The surface that the nanobody covers on its target, a GAF domain-containing protein, consists of a short helix, the loop leading into it and parts of the neighbouring loops and strands. It mixes nonpolar side chains and exposed backbone with several charged groups. Whether a design is said to bind better or worse rests on an assessment of computed structures, and neither structures nor outcomes are measured.

The target sequence is: MGIYDVDFERGLVVNIAWSGYSAPSQPAFPMTQGLTARAIAGVRTVNAGNVADDSGYMTTFDSTRAEIIVPVLAHGHGDLVIGTLDVESEHLNAFDADAQALLEECARVLEAFWAESRLR

The starting nanobody is: QVQLQESGGGLVQAGGSLRLSCAASGTISSLKWSGWYRQAPGKEREFVATIFDTGRTYYADSVKGRFTISRDNAKNTVYLQMNSLKPEDTAVYYCAVNDDWDINYIYWGQGTQVTVSS

In silico complex, binder last:
């Protein structure tokens, strides 16, 4: 699981926290790349139950089979994406509706934290 | 198989304006995003602006409020309106577009020079 910040000066998504076996192999990448770009463009969760079905998919880990990306929005700015939650799994269809709902709730908590802390 | 033709660069005094254009042609499926990047001598290429197929726009902090990205879907052309130009904006400006969200289908223009004199 990774938490990413959108660095508008560089146009990158930058890992600021993670959990799992190891740190992300690509801790910064363009905000226009991969499933992250789709989540930013649409301002909505992207839940890929099988990443092999997506042309041009870029993975942090070679063993990834499923990935879910949840946008984190700027408080009081409507649909401005300022970060993402990014969770990868070795298991197909790892993120069901309940998992997605939990991660979306986590994103709302991050939004409140960032607004209070001015981390963004 | 996408070709990009940039235009609109040039020499301008500080405080002035320029409008860059980037016309895409060739075999185009679905442009998912279009963007502008710039590179000054001795520096790395840096992000300037992006427009997604959803119409959402993002800007580098250094240009926000001064530059506006837009597109004309009928012409497959993306524009960068640059106002209140500063000497620090001097760079070669590159257009980039992505067809089909695939990192293997990112196309780059050859660049257009923008020079802002003080």
């Amino acid at each position: 699981m990774g938490i990413y910040d959108v660095d508008f000066e560089r146009g990158l998504v930058v890992n600021i926290a993670w959990s799992g076996y190891s740190a992300p192999s690509q801790p910064a990448f363009p905000m226009t790349q991969g499933l992250t770009a789709r989540a930013i463009a649409g301002v909505r969760t992207v839940n890929a139950g099988n990443v092999a079905d997506d042309s041009g998919y870029m993975t942090t880990f070679d063993s990834t089979r499923a990935e879910i990306i949840v946008p984190v929005l700027a408080h009081g700015h409507g649909d401005l994406v300022i970060g993402t939650l990014d969770v990868e799994s070795e298991h197909l269809n790892a993120f069901d509706a309940d998992a997605q709902a939990l991660l979306e709730e986590c994103a709302r908590v991050l939004e409140a934290f960032w607004a209070e802390s001015r981390l963004r | 198989q996408v070709q990009l033709q940039e235009s609109g660069g040039g020499l301008v005094q500080a405080g002035g304006s320029l409008r860059l254009s980037c016309a895409a042609s060739g075999t185009i499926s679905s442009l998912k995003w279009s963007g502008w990047y710039r590179q000054a001598p001795g520096k790395e290429r840096e992000f300037v602006a992006t427009i997604f197929d959803t119409g959402r726009t993002y800007y580098a902090d250094s240009v926000k409020g001064r530059f506006t990205i837009s597109r004309d879907n009928a012409k497959n052309t993306v524009y960068l309106q640059m106002n209140s130009l500063k000497p620090e904006d001097t760079a070669v400006y590159y257009c980039a577009v992505n067809d089909d969200w695939d990192i293997n289908y990112i196309y780059w223009g050859q660049g257009t020079q923008v020079t802002v004199s003080s």

Residues are numbered sequentially along each chain, without an antibody numbering scheme. All mutations are in the nanobody, and each mutant is compared with the parent sequence, the best design up to that point.

The first mutant, W33Y + Y105K, is far less likely to bind, by the model. In the parent sequence, W33 of CDR1 rests against target T32 and donates a hydrogen bond to its backbone, while Y105 of CDR3 makes no lasting contact. The mutant cannot be placed reliably. Tyrosine carries its donor in a different position from tryptophan, which may matter, although the two mutations are not separated.

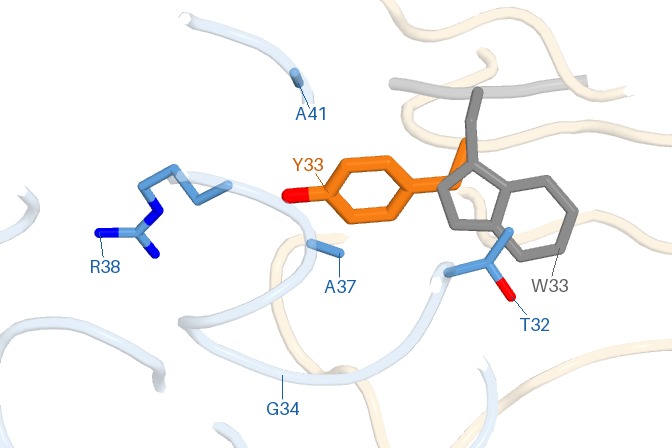
W33Y beside target T32, A37 and A41, with the old side chain in gray, the new one in orange and target residues in blue. These views use one predicted model apiece and draw its polar contacts as dashes; the text counts only contacts that most of the models share.

With W101Q alone, predicted binding is greatly reduced. This CDR3 tryptophan lies against A37 and R38 of the target helix, and with glutamine the model finds no convincing complex. A broad ring can cover both an alanine methyl group and the stem of an arginine, which a narrow polar side chain probably cannot.

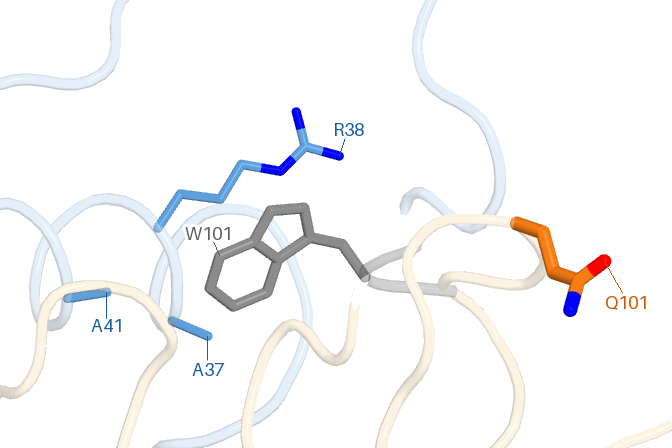
W101Q, laid onto the parent's pose, near target A37, R38 and A41.

F52W + Y58F, in CDR2, scores far below the parent sequence in the prediction. F52 normally nestles among target M31, T32, I40 and A41. Y58 meets target F8, M31, I40 and L80, and hydrogen-bonds to the backbone of V81. The mutant's position is uncertain, perhaps because one ring is enlarged, the other loses its hydroxyl, or both.

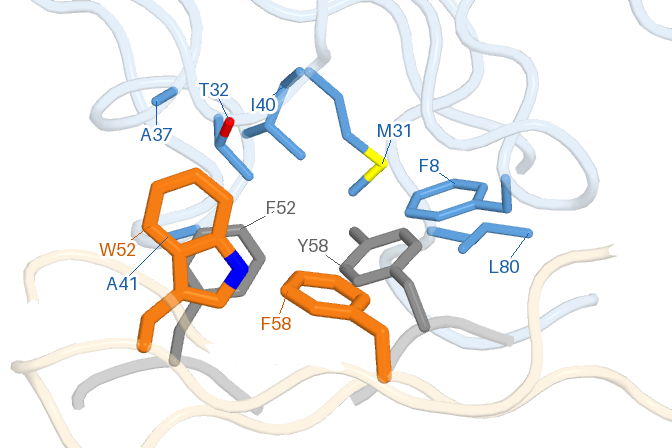
F52W and Y58F among target F8, M31, I40, A41 and L80.

W33Y + Y58P + Y59W is expected to be a much weaker binder. Y59 only grazes target F8, but the other mutations alter the residues bonded to the target backbone at T32 and V81. Proline also removes the ring at 58 and constrains the chain. No dependable complex emerges, and the causes cannot be disentangled.

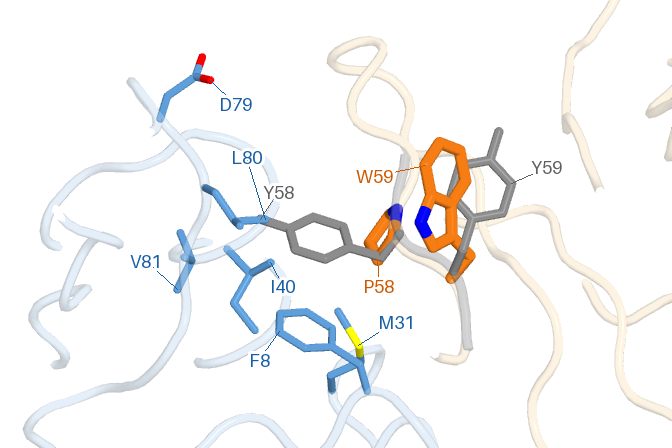
Y58P and Y59W, laid onto the parent's pose, with target F8, M31, I40, L80 and V81.

For Y58I + D102Y, predicted binding falls sharply. Isoleucine keeps position 58 nonpolar but has no hydroxyl to offer target V81. In CDR3, a bulky ring replaces an aspartate that brushes target S55 and G56. Either change could explain why the model no longer settles on a pose.

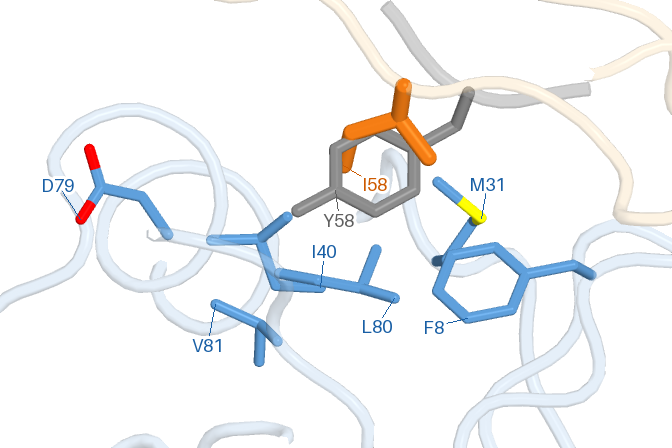
Y58I near target F8, M31, I40, L80 and V81.

The mutant Y59W + D102N is also much less likely to bind, by the model, and its placement is unreliable. Both original residues are peripheral, Y59 by target F8 and D102 by target S55 and G56, so their contacts do not explain the loss. The removal of a negative charge is one possibility.

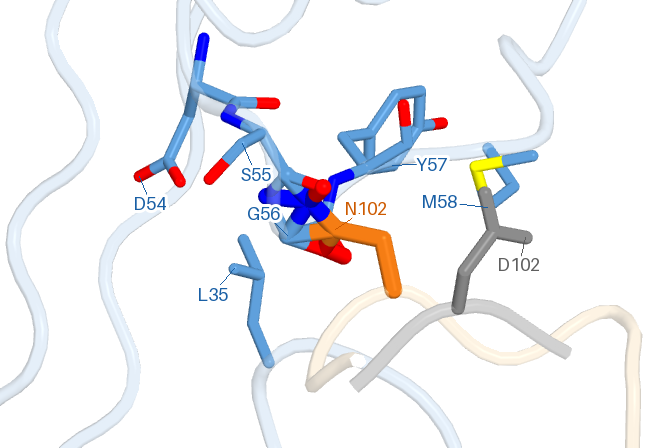
D102N near target D54, S55, G56 and Y57.

W33Y + W101Y greatly reduces predicted binding. The original tryptophans engage target T32 and target A37 and R38, respectively, whereas the mutant yields no trustworthy complex. Aromatic character alone appears insufficient at one or both positions.

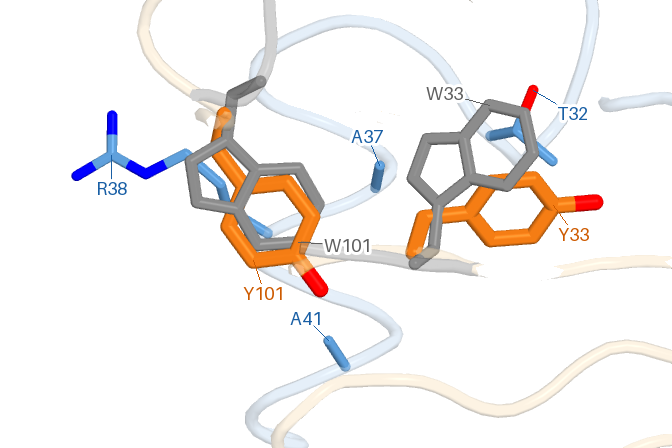
W33Y and W101Y with target T32, A37, R38 and A41.

With N104D, predicted binding is improved. Neither asparagine nor aspartate at this CDR3 position holds a contact with the target, so no direct interaction accounts for the gain. The added charge may act at a distance or influence the shape of the loop. This mutant becomes the parent sequence.

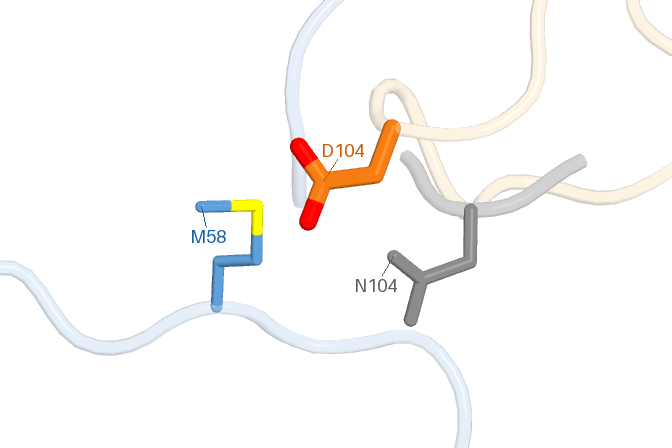
N104D with target M58.

D53Y + R56N + D99E is expected to be a stronger binder. In CDR2, R56 had touched target V43, formed a salt bridge with D79 and hydrogen-bonded to the backbone of A41. N56 gives up the first two contacts but bonds to the backbone of both I40 and A41, and a short amide may suit this end of the helix. Position 53 still only skims target A41, position 99 stays out of contact, and framework F47 gains a contact with target F8. No single mutation can be credited, and all three are carried forward.

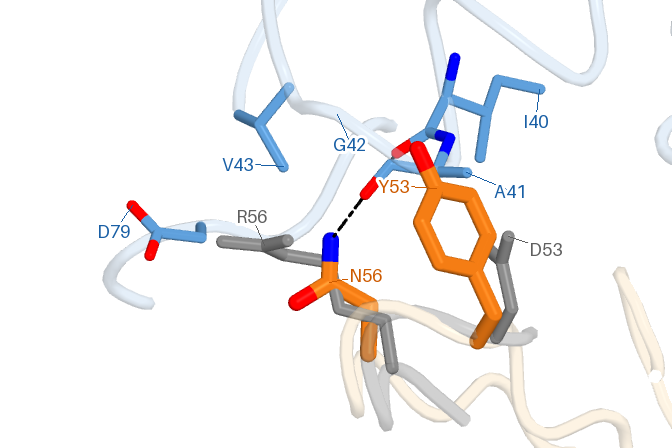
R56N and D53Y near target I40, A41, V43 and D79.

W33L + Y58V + D102L scores far below this new parent sequence in the prediction, with no well-defined complex. Three aliphatic residues replace side chains that hydrogen-bond to target T32 and V81 and, in the case of D102, now form a salt bridge with target R38. Nonpolar bulk can reproduce none of these interactions.

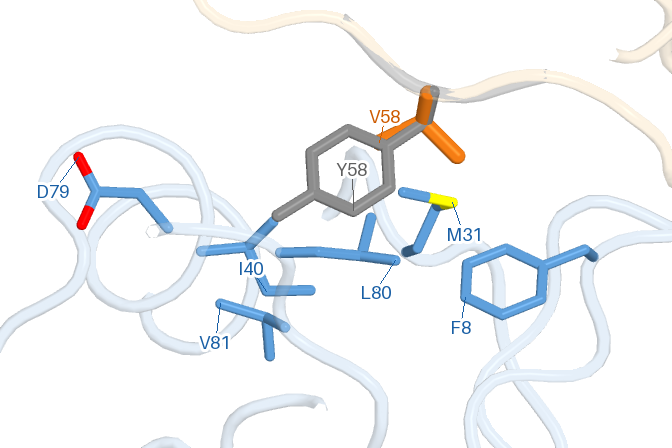
Y58V, laid onto the parent's pose, near target F8, M31, I40, L80 and V81.

Y59W + I106T is more likely to bind, by the model. Tryptophan touches target F8 as lightly as tyrosine did, and position 106 in CDR3 remains out of contact. Elsewhere, the backbone of binder I103 gains a hydrogen bond to target Q33, suggesting an indirect effect on the loop. Both mutations join the parent sequence. That W59 is tolerated here points to D102N in the earlier Y59W + D102N loss, although the background differs.

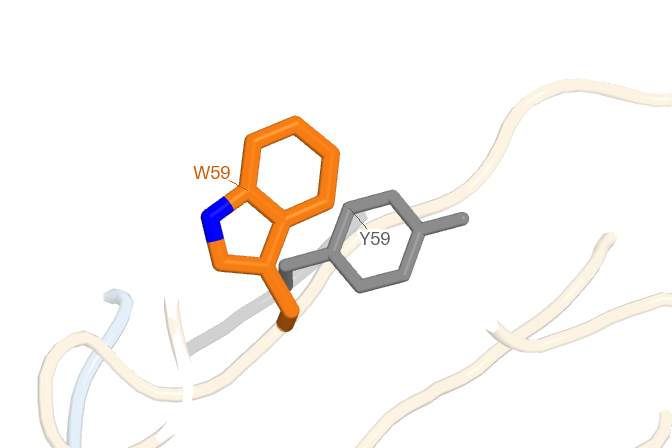
Y59W, with no target residue close enough to be drawn.

Under F52S + D100Q, predicted binding drops steeply. Of the four target residues that F52 contacted, serine retains only A41. Binder W33 now reaches target M31, A37 and I40 but loses its bond to T32, as though moving into the vacated space. Binder T54 no longer rests against target A41, and binder S62 loses its backbone bond to target E9. Position 100 stays marginal, near target S55, so the missing ring is the likelier cause.

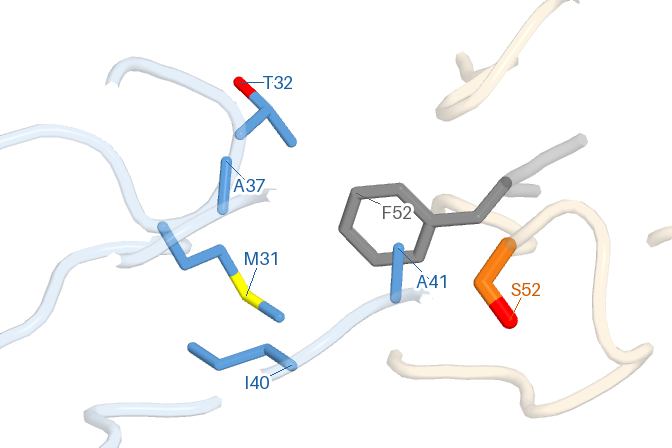
F52S with target M31, T32, A37, I40 and A41.

F52V + Y58Q is expected to bind far more weakly, and the model cannot position it with assurance. Both rings that share target M31 and I40 are removed. Valine has less reach than phenylalanine, and glutamine, though able to form hydrogen bonds, seems a poor match for nonpolar target F8 and L80.

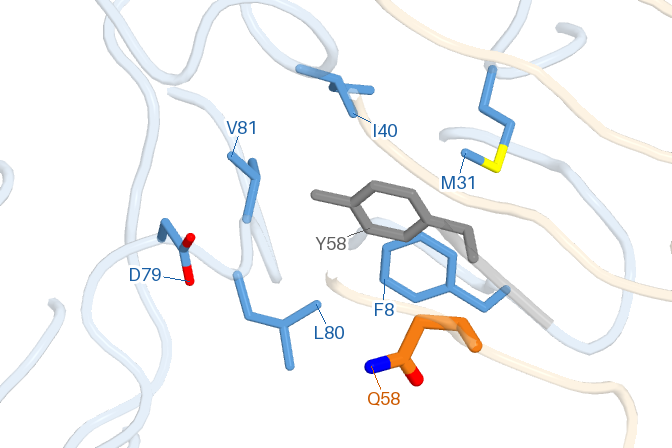
Y58Q near target F8, M31, I40, L80 and V81.

With T54Y + D102P + I103N, the predicted chance of binding is much lower. In the parent sequence, T54 of CDR2 touches target A41 and bonds to its backbone, D102 brushes target Q33, and I103 lies against target P30 and Q33. No reliable complex remains. Crowding at the helix, a stiffened CDR3 and lost nonpolar contact are all plausible causes.

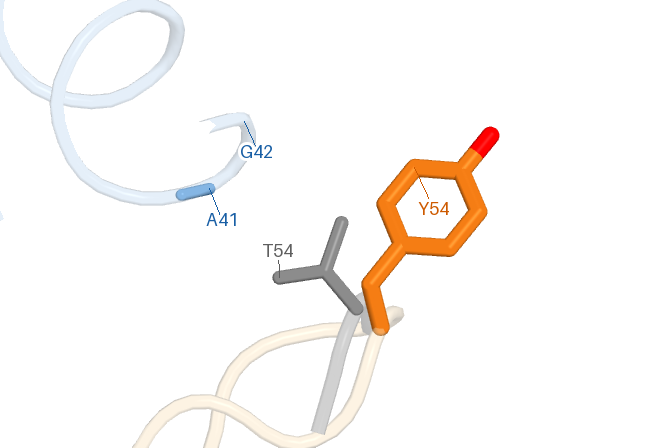
T54Y, laid onto the parent's pose, beside target A41 and G42.

T50S + F52Y + Y58F strongly reduces predicted binding, leaving the pose unresolved. T50, in CDR2, has only a glancing contact with target T32. The other mutations add a hydroxyl to the ring facing target M31 and I40 and remove the one bonded to target V81, suggesting that the two rings are not interchangeable.

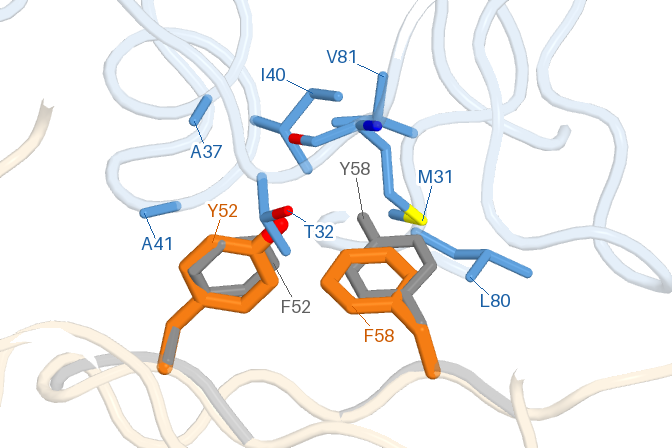
F52Y and Y58F, laid onto the parent's pose, with target M31, I40, A41, L80 and V81.

The model places W33Y + N56R + I103S far below the parent sequence. Y33 touches target T32 and A37 but lacks the hydrogen bond to T32. R56 recovers target V43 and the salt bridge with D79, bonding to the backbone of D79 instead of A41. S103 loses target P30 and scarcely reaches Q33, and binder W101 loses contact with target A41. The restored salt bridge evidently does not offset these combined changes.

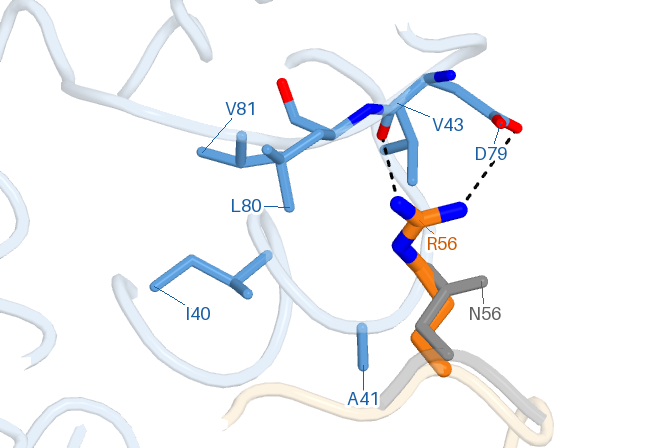
N56R near target I40, A41, V43 and D79.

W33T on its own is expected to be a much weaker binder, and no credible complex is obtained. This isolates position 33. Threonine is probably too short to supply the contact and hydrogen bond that tryptophan makes with target T32, consistent with the losses in mutants carrying tyrosine or leucine here.

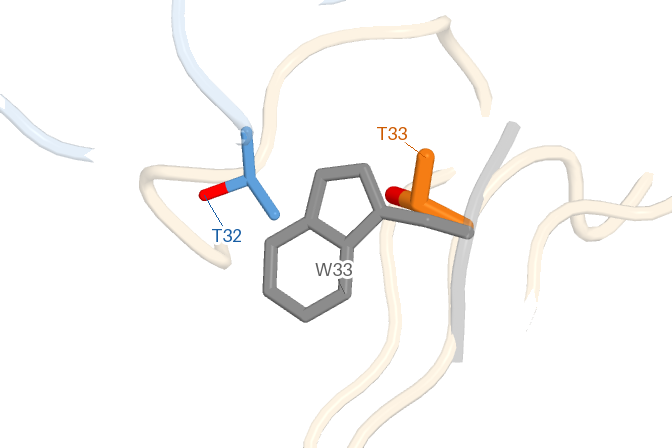
W33T, laid onto the parent's pose, beside target T32.

For the single mutation F52Y, predicted binding is greatly reduced. One added hydroxyl leaves the model without a dependable pose. The site formed by target M31, T32, I40 and A41 may offer it neither room nor a polar partner.

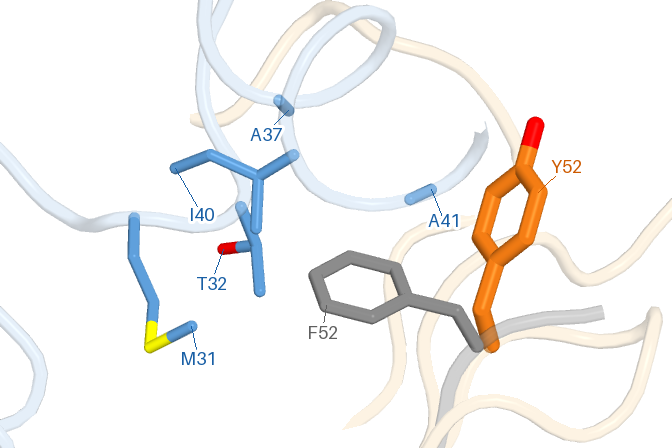
F52Y among target M31, T32, A37, I40 and A41.

F52L + D102S is far less likely to bind, by the model, and its placement is again uncertain. Leucine is nonpolar but lacks the flat face that phenylalanine presents to target M31 and I40, while serine removes a charge that lay lightly against target Q33. Poor fit at 52 would agree with the other substitutions there, but D102S may contribute.

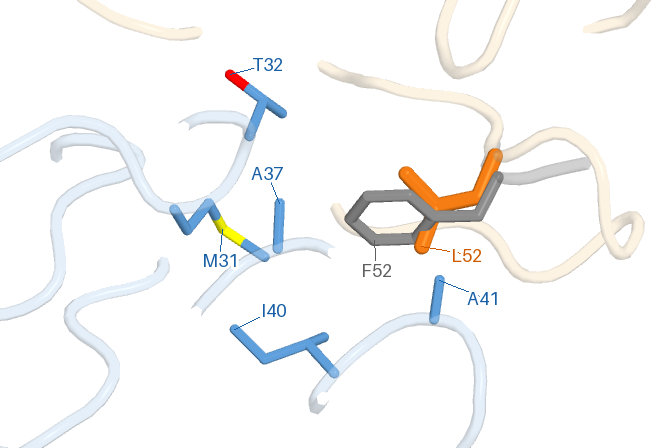
F52L among target M31, T32, A37, I40 and A41.

The best design overall therefore carries D53Y + R56N + Y59W + D99E + N104D + I106T. It is expected to be a much stronger binder than the starting nanobody, and its interface is modelled with confidence.

Its sequence is: QVQLQESGGGLVQAGGSLRLSCAASGTISSLKWSGWYRQAPGKEREFVATIFYTGNTYWADSVKGRFTISRDNAKNTVYLQMNSLKPEDTAVYYCAVNEDWDIDYTYWGQGTQVTVSS

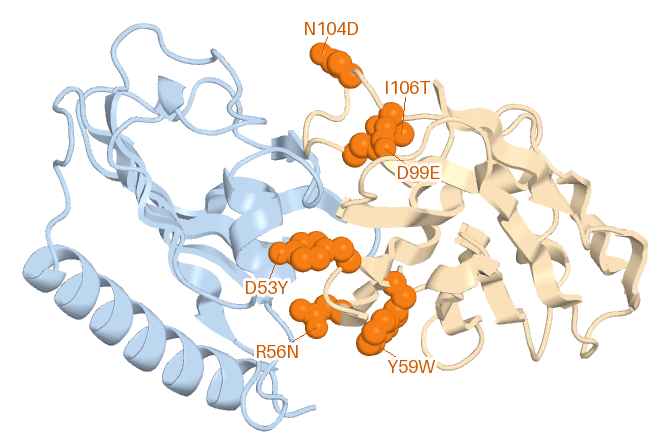
The final complex, with the target in pale blue, the binder in pale orange and side chains that differ from the start as orange spheres.

Against this target, the predictions favor a binder that retains four aromatic residues: tryptophan at 33 to bond to the backbone of target T32, phenylalanine at 52 to fit against target M31, T32, I40 and A41, tyrosine at 58 to cover the target's nonpolar patch and bond to V81, and tryptophan at 101 to lie along target G34, A37, R38 and A41. Single mutations support positions 33, 52 and 101, whereas the evidence for 58 comes only from combinations.

Around this core, the favored design has short polar side chains, T54 and N56, bonded to the backbone of target A41, nonpolar I103 against target P30 and Q33, and framework F47 against target R10 and G11. Aspartate is favored at 104 and is best kept at 102, although that position is never varied alone. The changes to avoid are those that shrink, enlarge or alter the hydrogen bonding of the four rings, even conservatively. The predicted gains come from mutants that leave those rings intact and vary the positions around them.